The target was a bacterial outer membrane lipoprotein-sorting protein.

Target sequence: MRDGVLDLPAVVRHFEDLYRSDSSISVAELTVTRPRRTQTMTLKSWTRGRDKSLIVLQEPVRDAGTSFLKVGSNLWNFLPRIRQTIRIPPSMMQASWMGSDFTNDDLVRESSFSEDYSSQLLGRSEEPAGWLVGFAAKPGLIGLWNRIELTLSDDGTIPLRTRYYDRKNRLARTMIWDEVREFDGRRLPVHMTLIPEDEPQHKTEMRYLSIAFDVAVPESTFSLSNLERHR

Starting minibinder sequence: EEEDYRVTVKVEDLDDDELRVTVETDDGDRKTIERDKGFDNQYAYFETPDGIIILFYEVDDDGKVTKAWAFPNKDNTLEPVEVEII

Folding the sequences together gives this model.
């Protein structure tokens, strides 16, 4: 590893698991910037395993209780003002999530880079300085990205930048990670900025305020009845 | 067996913080809602005799609706119906 040979499989697994545990609770701010306005929302999230998550809007209070439930590949959206739950269909997976530069597909997609992509060390990156790792979509993969480029810190443990290339191999969006902090012995970025390349004046920032790994989260947290009880 | 339910959506920029969203259905029902552009402006809802129609939409920087999805009224578990944006 240290002799100029990066342990690519280990590095990829570390990246896939960086924000993941058997179950977790987190609080984050989501800030959506457009040319004429900036909107900040506070979100609380619960996860269990690889296939279950619940996200509940906390702030602004006017919209508190708006929530999203992922179970496997299904995504549900609870709208508290009208007390309605909508299953987000496949035709809406590319739709903007909460008006942000994230999509509903981003919420549903598993972190399974090694299953869906062939990884390759591409060499050194100069700006930001670090290791450049390429992910090429395996033949037959149905998805948005033909390839993804990840820049890692020199020790291979911290993501610095991800570039996403669409099926026509055009750069579609860039994510930048920074502000590394330690939670429960894990070093990870707590600030992420997503920039759509075709709208460079747009951005979405996520900032973790807290992350609790390996905390108990009851299975009942991830039910439609629980989804509709949040306010 | 499910009836196609077409809506026409018009979005007008009223001032810095408001949009006017007009929904007209195939049977001629017309409803207009004024909405803030603000923090949660991802959907509109319209009451009909048969229930609530939910409309999700996206706007560009000029306030023009570029994409929309309408969910049928009572049983909002169905796939969205086709939306025409004008």
């Amino acid at each position: 590893m240290r002799d100029g040979v990066l342990d690519l499989p280990a590095v990829v697994r570390h990246f896939e698991d960086l924000y993941r545990s058997d179950s977790s609770i987190s609080v984050a701010e989501l800030t959506v910037t457009r040319p004429r306005r900036t909107q900040t929302m506070t979100l609380k999230s619960w996860t269990r395993g690889r296939d279950k998550s619940l996200i509940v809007l906390q702030e602004p209070v006017r919209d508190a209780g708006t929530s999203f439930l992922k179970v496997g590949s299904n995504l549900w959206n609870f709208l508290p003002r009208i007390r309605q739950t909508i299953r987000i269909p496949p035709s809406m997976m590319q739709a903007s999530w909460m008006g942000s530069d994230f999509t509903n597909d981003d919420l549903v997609r598993e972190s399974s880079f090694s299953e869906d992509y062939s990884s390759q060390l591409l060499g050194r990156s100069e700006e930001p300085a670090g290791w450049l790792v390429g992910f090429a979509a395996k033949p037959g993969l149905i998805g948005l990205w033909n390839r993804i480029e990840l820049t890692l810190s020199d020790d291979g443990t911290i993501p610095l930048r991800t570039r996403y290339y669409d099926r026509k191999n055009r750069l579609a969006r860039t994510m930048i990670w920074d502000e590394v902090r330690e939670f429960d012995g894990r070093r990870l970025p707590v600030h992420m900025t997503l920039i759509p390349e075709d709208e460079p004046q747009h951005k979405t920032e996520m900032r973790y305020l807290s992350i609790a790994f390996d905390v108990a989260v009851p299975e009942s947290t991830f039910s439609l009845s629980n989804l509709e009880r949040h306010r | 067996e499910e009836e196609d339910y077409r809506v026409t959506v018009k979005v007008e920029d009223l001032d810095d913080d408001e949009l006017r969203v007009t929904v007209e259905t195939d049977d001629g029902d017309r409803k207009t809602i004024e909405r803030d552009k603000g923090f949660d402006n991802q959907y509109a809802y319209f009451e009909t005799p048969d229930g609530i129609i939910i409309l999700f939409y996206e706007v560009d920087d000029d306030g023009k609706v570029t994409k929309a999805w309408a969910f049928p009224n009572k049983d909002n578990t169905l796939e969205p119906v086709e939306v025409e944006i004008i």

All structures and binding outcomes described here were predicted by computation, and none was measured in an assay.

## Step 1: Phe39Gln

Binding was predicted to be unchanged by Phe39Gln relative to the starting design, the initial template. In a binder loop, phenylalanine had packed against target Gln39 and Pro60. The polar glutamine found no stable partner, while binder Asn73 gained a hydrogen bond to target Gln84. The aromatic packing appeared dispensable.

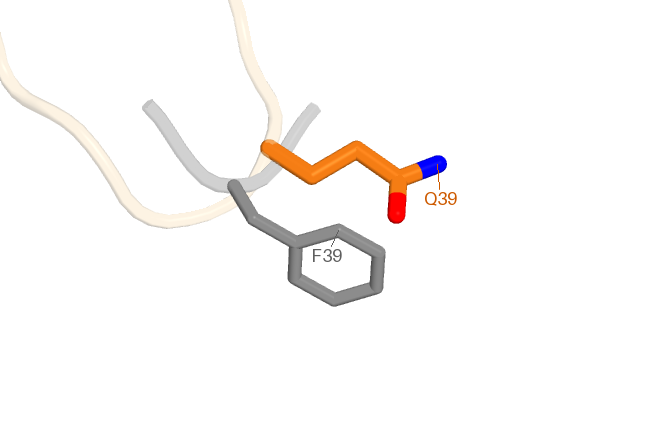
Phe39Gln, with the old binder overlaid on the new pose, has no target residue near enough to draw (close-ups show old side chains in gray, new ones in orange and target residues in blue). Only one of the repeated predictions is pictured each time, with dashes for its possible hydrogen bonds; the text follows the consensus of the predictions, so the two can differ.

## Step 2: Ile54Leu/Glu79Leu

The predicted affinity with Ile54Leu/Glu79Leu matched that of the template. Ile54, on the binder's fifth strand, had lain against target Leu79, Ile82, Gln84 and Ile86; leucine reached only Leu79 and Ile82. Replacing the loop residue Glu79 removed a salt bridge to target Arg87. New contacts, including a salt bridge from binder Asp17 to target Arg37, may have compensated.

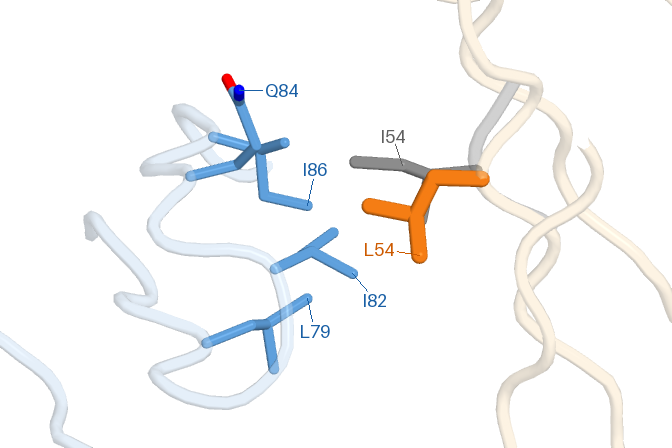
Ile54Leu is shown with target Leu79, Ile82, Gln84 and Ile86.

## Step 3: Lys37Gln

The Lys37Gln binder was computed to be comparable to the template. This loop lysine had made no lasting contact, whereas the neutral glutamine rested against target Arg37, evidently to little effect.

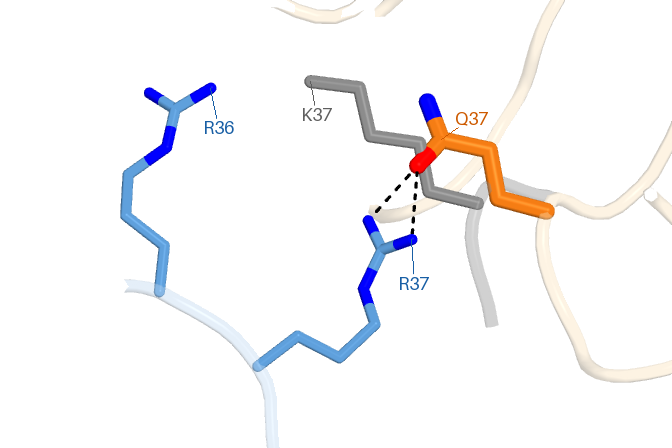
Lys37Gln is shown with target Arg36 and Arg37.

## Step 4: Asp40Asn

In the model, the Asp40Asn variant seemed to bind about as strongly as the template. The loop aspartate had sat near the like charge of target Asp63. Asparagine removed that repulsion and packed against target Gln39, but binder Phe39 lost its contact with the same residue. Neutralizing the charge was apparently not enough.

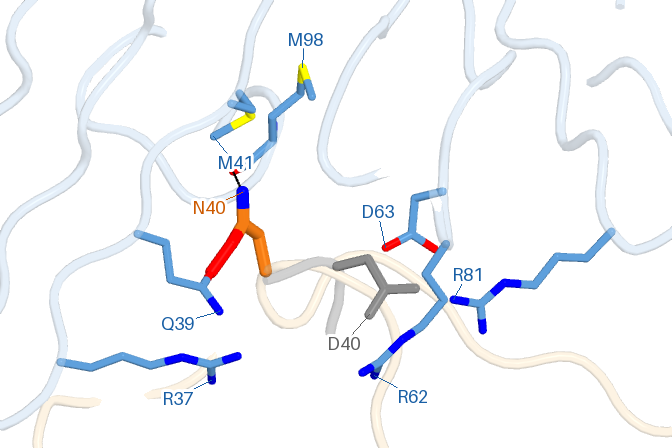
Asp40Asn is shown with nearby target residues, including Gln39, Met41 and Asp63.

## Step 5: Lys37Arg/Ile54Leu

Lys37Arg/Ile54Leu was expected to leave the binder equally potent at binding. The new arginine brought a positive charge near target Arg37, Leu54 retained only target Leu79, and binder Phe39 left target Gln39. These changes looked unfavorable, so the contacts did not explain the tolerance.

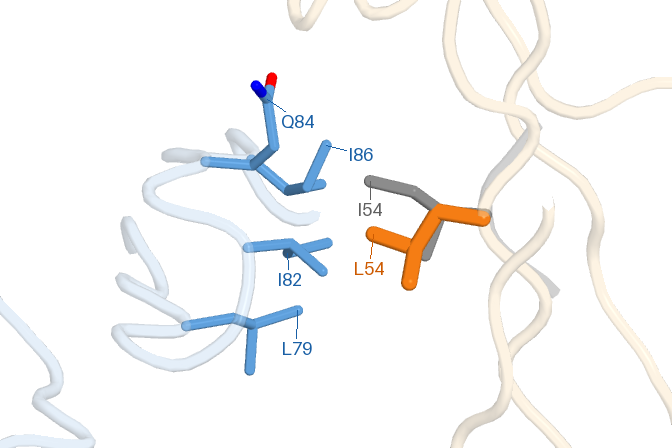
Ile54Leu is shown with target Leu79, Ile82, Gln84 and Ile86.

## Step 6: Phe39Leu

The predicted outcome of Phe39Leu was no real change in binding. Leucine, though still hydrophobic, gave up the packing against target Gln39 and Pro60 and merely grazed target Arg37. Again, the ring seemed to contribute little.

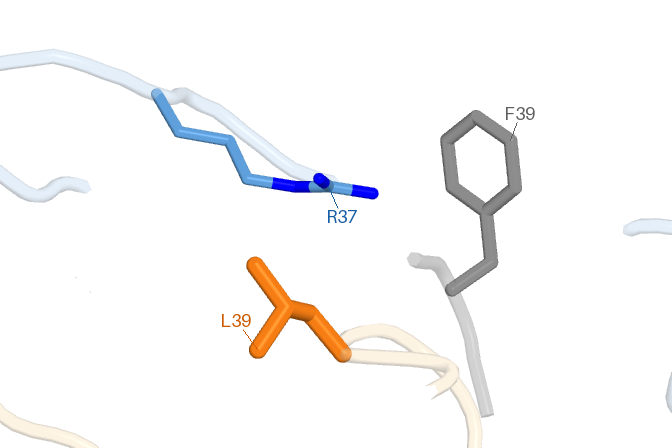
Phe39Leu is shown near target Arg37, with the old binder overlaid on the new pose.

## Step 7: Tyr43Phe

With Tyr43Phe, modelled binding was unchanged. On the binder's fourth strand, tyrosine had contacted target Leu79. Phenylalanine kept that contact and added target Ile82, while binder Phe39 lost target Gln39. The hydroxyl appeared unnecessary beside these nonpolar side chains.

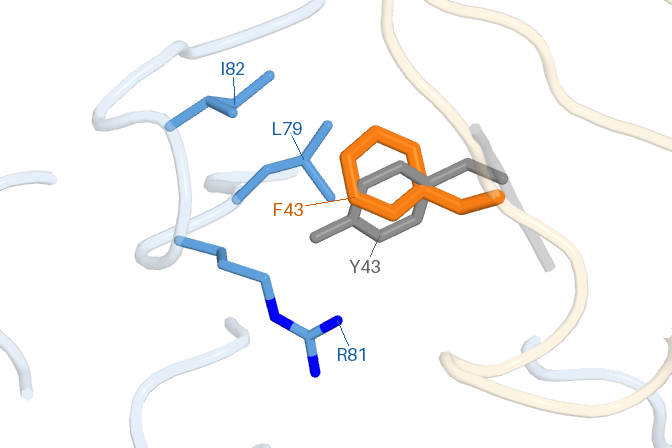
Tyr43Phe is shown with target Leu79, Arg81 and Ile82.

## Step 8: Phe39Glu

The computed affinity conferred by Phe39Glu was level with the template's. Glutamate traded the ring's packing for a salt bridge to target Arg62, and binder Ile54 lost touch with target Ile86. Exposed salt bridges often yield little, because both charges are already well solvated.

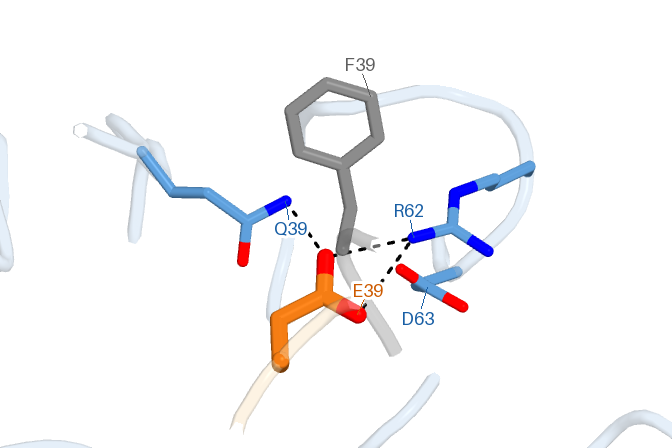
Phe39Glu is shown with target Gln39, Arg62 and Asp63, with the old binder overlaid on the new pose.

## Step 9: Ile54Val/Glu58Arg

The Ile54Val/Glu58Arg binder was predicted to be on a par with the template. The shorter valine kept only target Ile86. On the same strand, Arg58 packed against target Ser96 and hydrogen-bonded to its backbone, as glutamate had. That contact seemed to accept a long polar side chain of either charge.

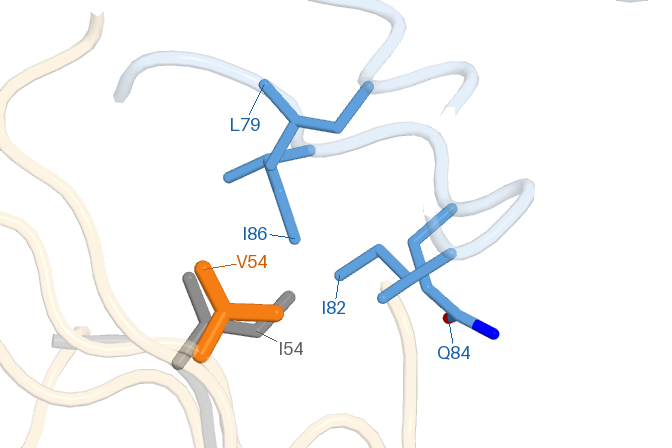
Ile54Val is shown with target Leu79, Ile82, Gln84 and Ile86.

## Step 10: Phe56Ala/Asp61Asn

The Phe56Ala/Asp61Asn variant was predicted to bind less strongly than the template and was discarded. Phe56, on the fifth strand, had packed against target Ile86 and Met92; alanine scarcely reached Met92. In the following loop, Asn61 kept aspartate's contacts with target His202 and turned a repulsion with target Glu199 into a hydrogen bond, but lost target Pro35.

Binder Tyr43 and Glu58 gained contacts without rescuing the variant. Losing a large ring from a hydrophobic surface was the likelier cause, although neither mutation was tested alone.

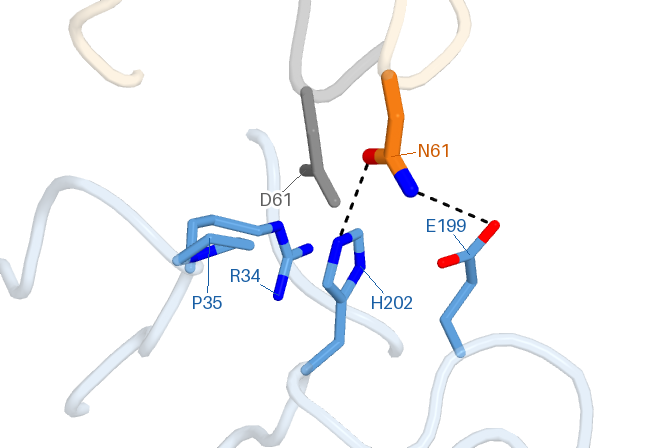
Asp61Asn is shown with target Arg34, Pro35, Glu199 and His202.

## Step 11: Ile54Val/Glu79Lys

Ile54Val/Glu79Lys left the expected binding potency about the same. Valine again touched only target Ile86, and lysine abandoned the salt bridge to target Arg87 without finding another partner. Binder Asp61 gained a backbone hydrogen bond to target Arg36. As in step 2, the Glu79 salt bridge appeared expendable.

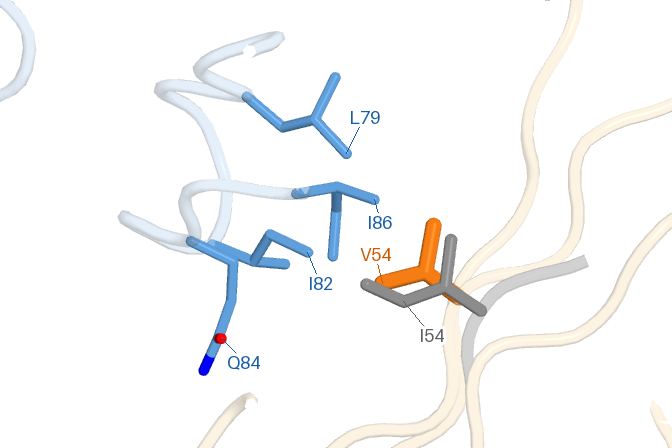
Ile54Val is shown with target Leu79, Ile82, Gln84 and Ile86.

## Step 12: Arg35Thr/Tyr43Asn

The computed outcome of Arg35Thr/Tyr43Asn was no appreciable change in binding. On the third strand, threonine removed a positive charge near target Arg81 and made no stable contact. Asn43 only brushed target Leu79, where tyrosine had packed, and binder Asp40 gained a hydrogen bond to target Gln39. The effects may have cancelled, or all may have been small.

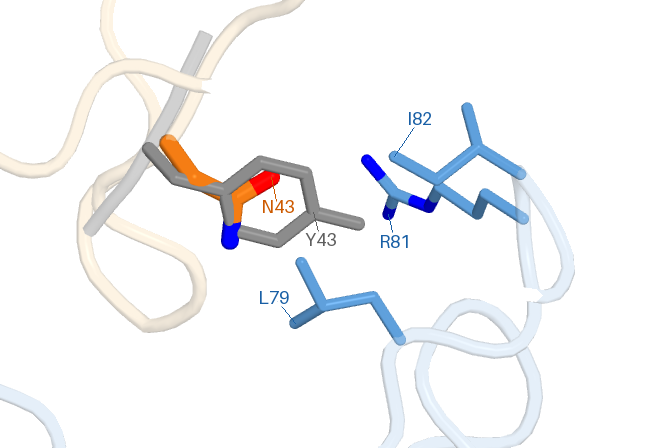
Tyr43Asn is shown with target Leu79, Arg81 and Ile82.

## Step 13: Ile54Val/Phe71Tyr

Predicted binding was impaired by Ile54Val/Phe71Tyr, and the template was retained. Phe71, on the sixth strand, had packed against target Ile86, Pro89 and Met92. Tyrosine hydrogen-bonded to the backbone of target Arg87 but kept only Ile86 from that patch. Val54 was also confined to Ile86, which binder Phe56 no longer reached.

Because Ile54Val had been tolerated in steps 9 and 11, suspicion fell on the added hydroxyl, which may have drawn the ring out of its nonpolar seat. A joint effect remained possible.

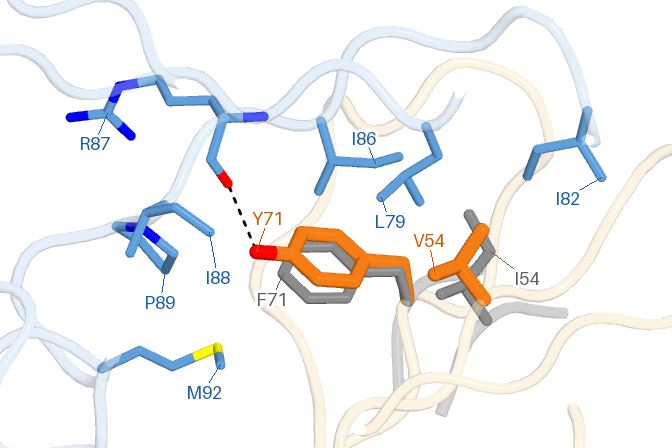
Phe71Tyr and Ile54Val are shown with target residues including Ile86, Arg87, Pro89 and Met92.

## Step 14: Phe39Met

The modelled affinity with Phe39Met roughly equalled that of the template. The flexible methionine lay against target Asp63 instead of Gln39 and Pro60. Such varied side chains had now been accepted that this position seemed to have no strong preference.

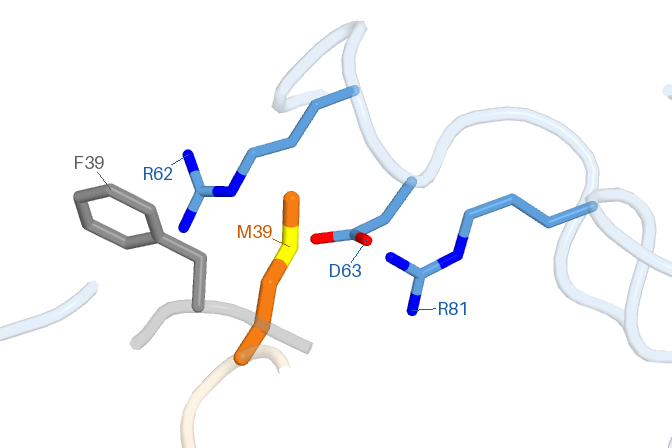
Phe39Met is shown with target Arg62, Asp63 and Arg81, with the old binder overlaid on the new pose.

## Step 15: Asp17Asn/Asp40Ile

The Asp17Asn/Asp40Ile variant was predicted to be a stronger binder and became the template. Loop position 17 had no stable contact before or after. At position 40, isoleucine removed the charge near target Asp63 and packed against target Gln39, Met41 and Pro60.

Asparagine had removed the same charge in step 4 without benefit, suggesting that the hydrophobic packing mattered. A contribution from Asp17Asn could not be excluded.

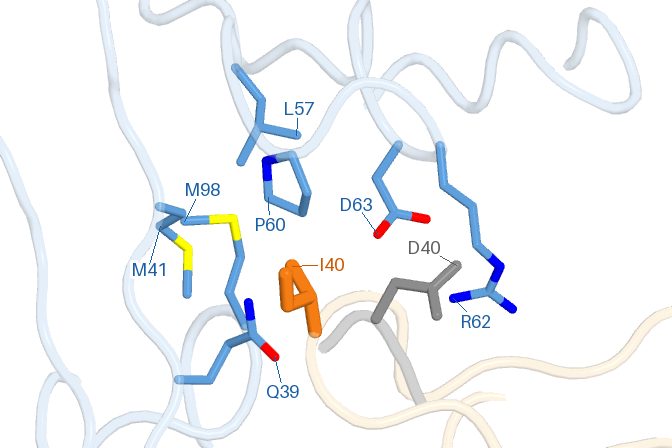
Asp40Ile is shown with target residues including Gln39, Met41, Pro60 and Asp63.

## Step 16: Gly38Asp

In the model, the Gly38Asp variant bound more strongly than the new template and replaced it. The loop glycine had had no stable partner, and aspartate merely placed a like charge near target Asp63, which did not explain the gain.

Elsewhere, binder Asp16 formed a salt bridge with target Arg36, binder Asn17 hydrogen-bonded to target Arg37, and binder Ile52 packed against target Ile82. Replacing a flexible glycine may have restrained the loop and adjusted the pose.

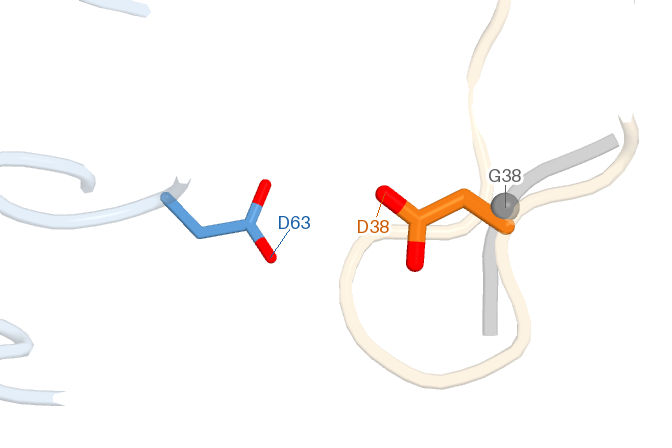
Gly38Asp is shown with target Asp63.

## What the predictions favored

The best design carried Asp17Asn/Gly38Asp/Asp40Ile. It was predicted to bind far better than the starting design, with a confidently modelled interface.

Final sequence: EEEDYRVTVKVEDLDDNELRVTVETDDGDRKTIERDKDFINQYAYFETPDGIIILFYEVDDDGKVTKAWAFPNKDNTLEPVEVEII

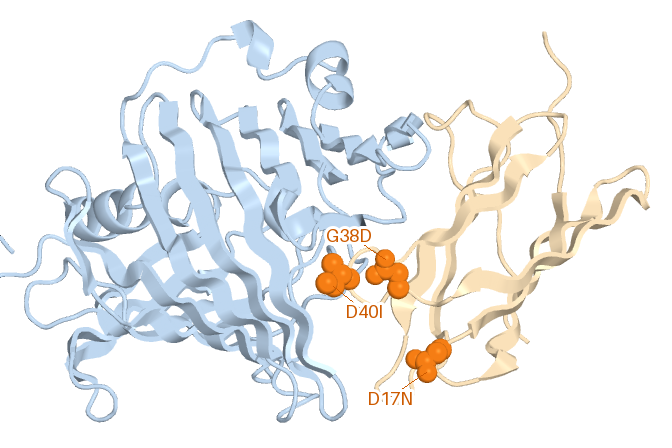
The final complex is shown with the target in pale blue, the binder in pale orange and the side chains that differ from the start as orange spheres.

The predictions favored a hydrophobic binder sheet laid across target Leu79, Ile82, Ile86, Pro89 and Met92. Phe56 and Phe71 appeared central, with Trp69 covering target Met92 and Ala95 alongside. Binder position 54 accepted isoleucine, leucine or valine, and a branched hydrophobic residue at position 40 suited the patch around target Met41 and Pro60.

Polar contacts bordered this packing: binder Asp16 and Asp62 paired with target Arg36, Asn17 with target Arg37, and Glu58 with the backbone of target Ser96. Aspartate was preferred to glycine at binder position 38, probably for an indirect reason, while positions 37, 39, 43 and 79 were permissive.

The changes to avoid, on the evidence of paired mutations, were shrinking Phe56 and adding a hydroxyl to Phe71. In both cases, new hydrogen bonds failed to make up for lost nonpolar packing in the predictions.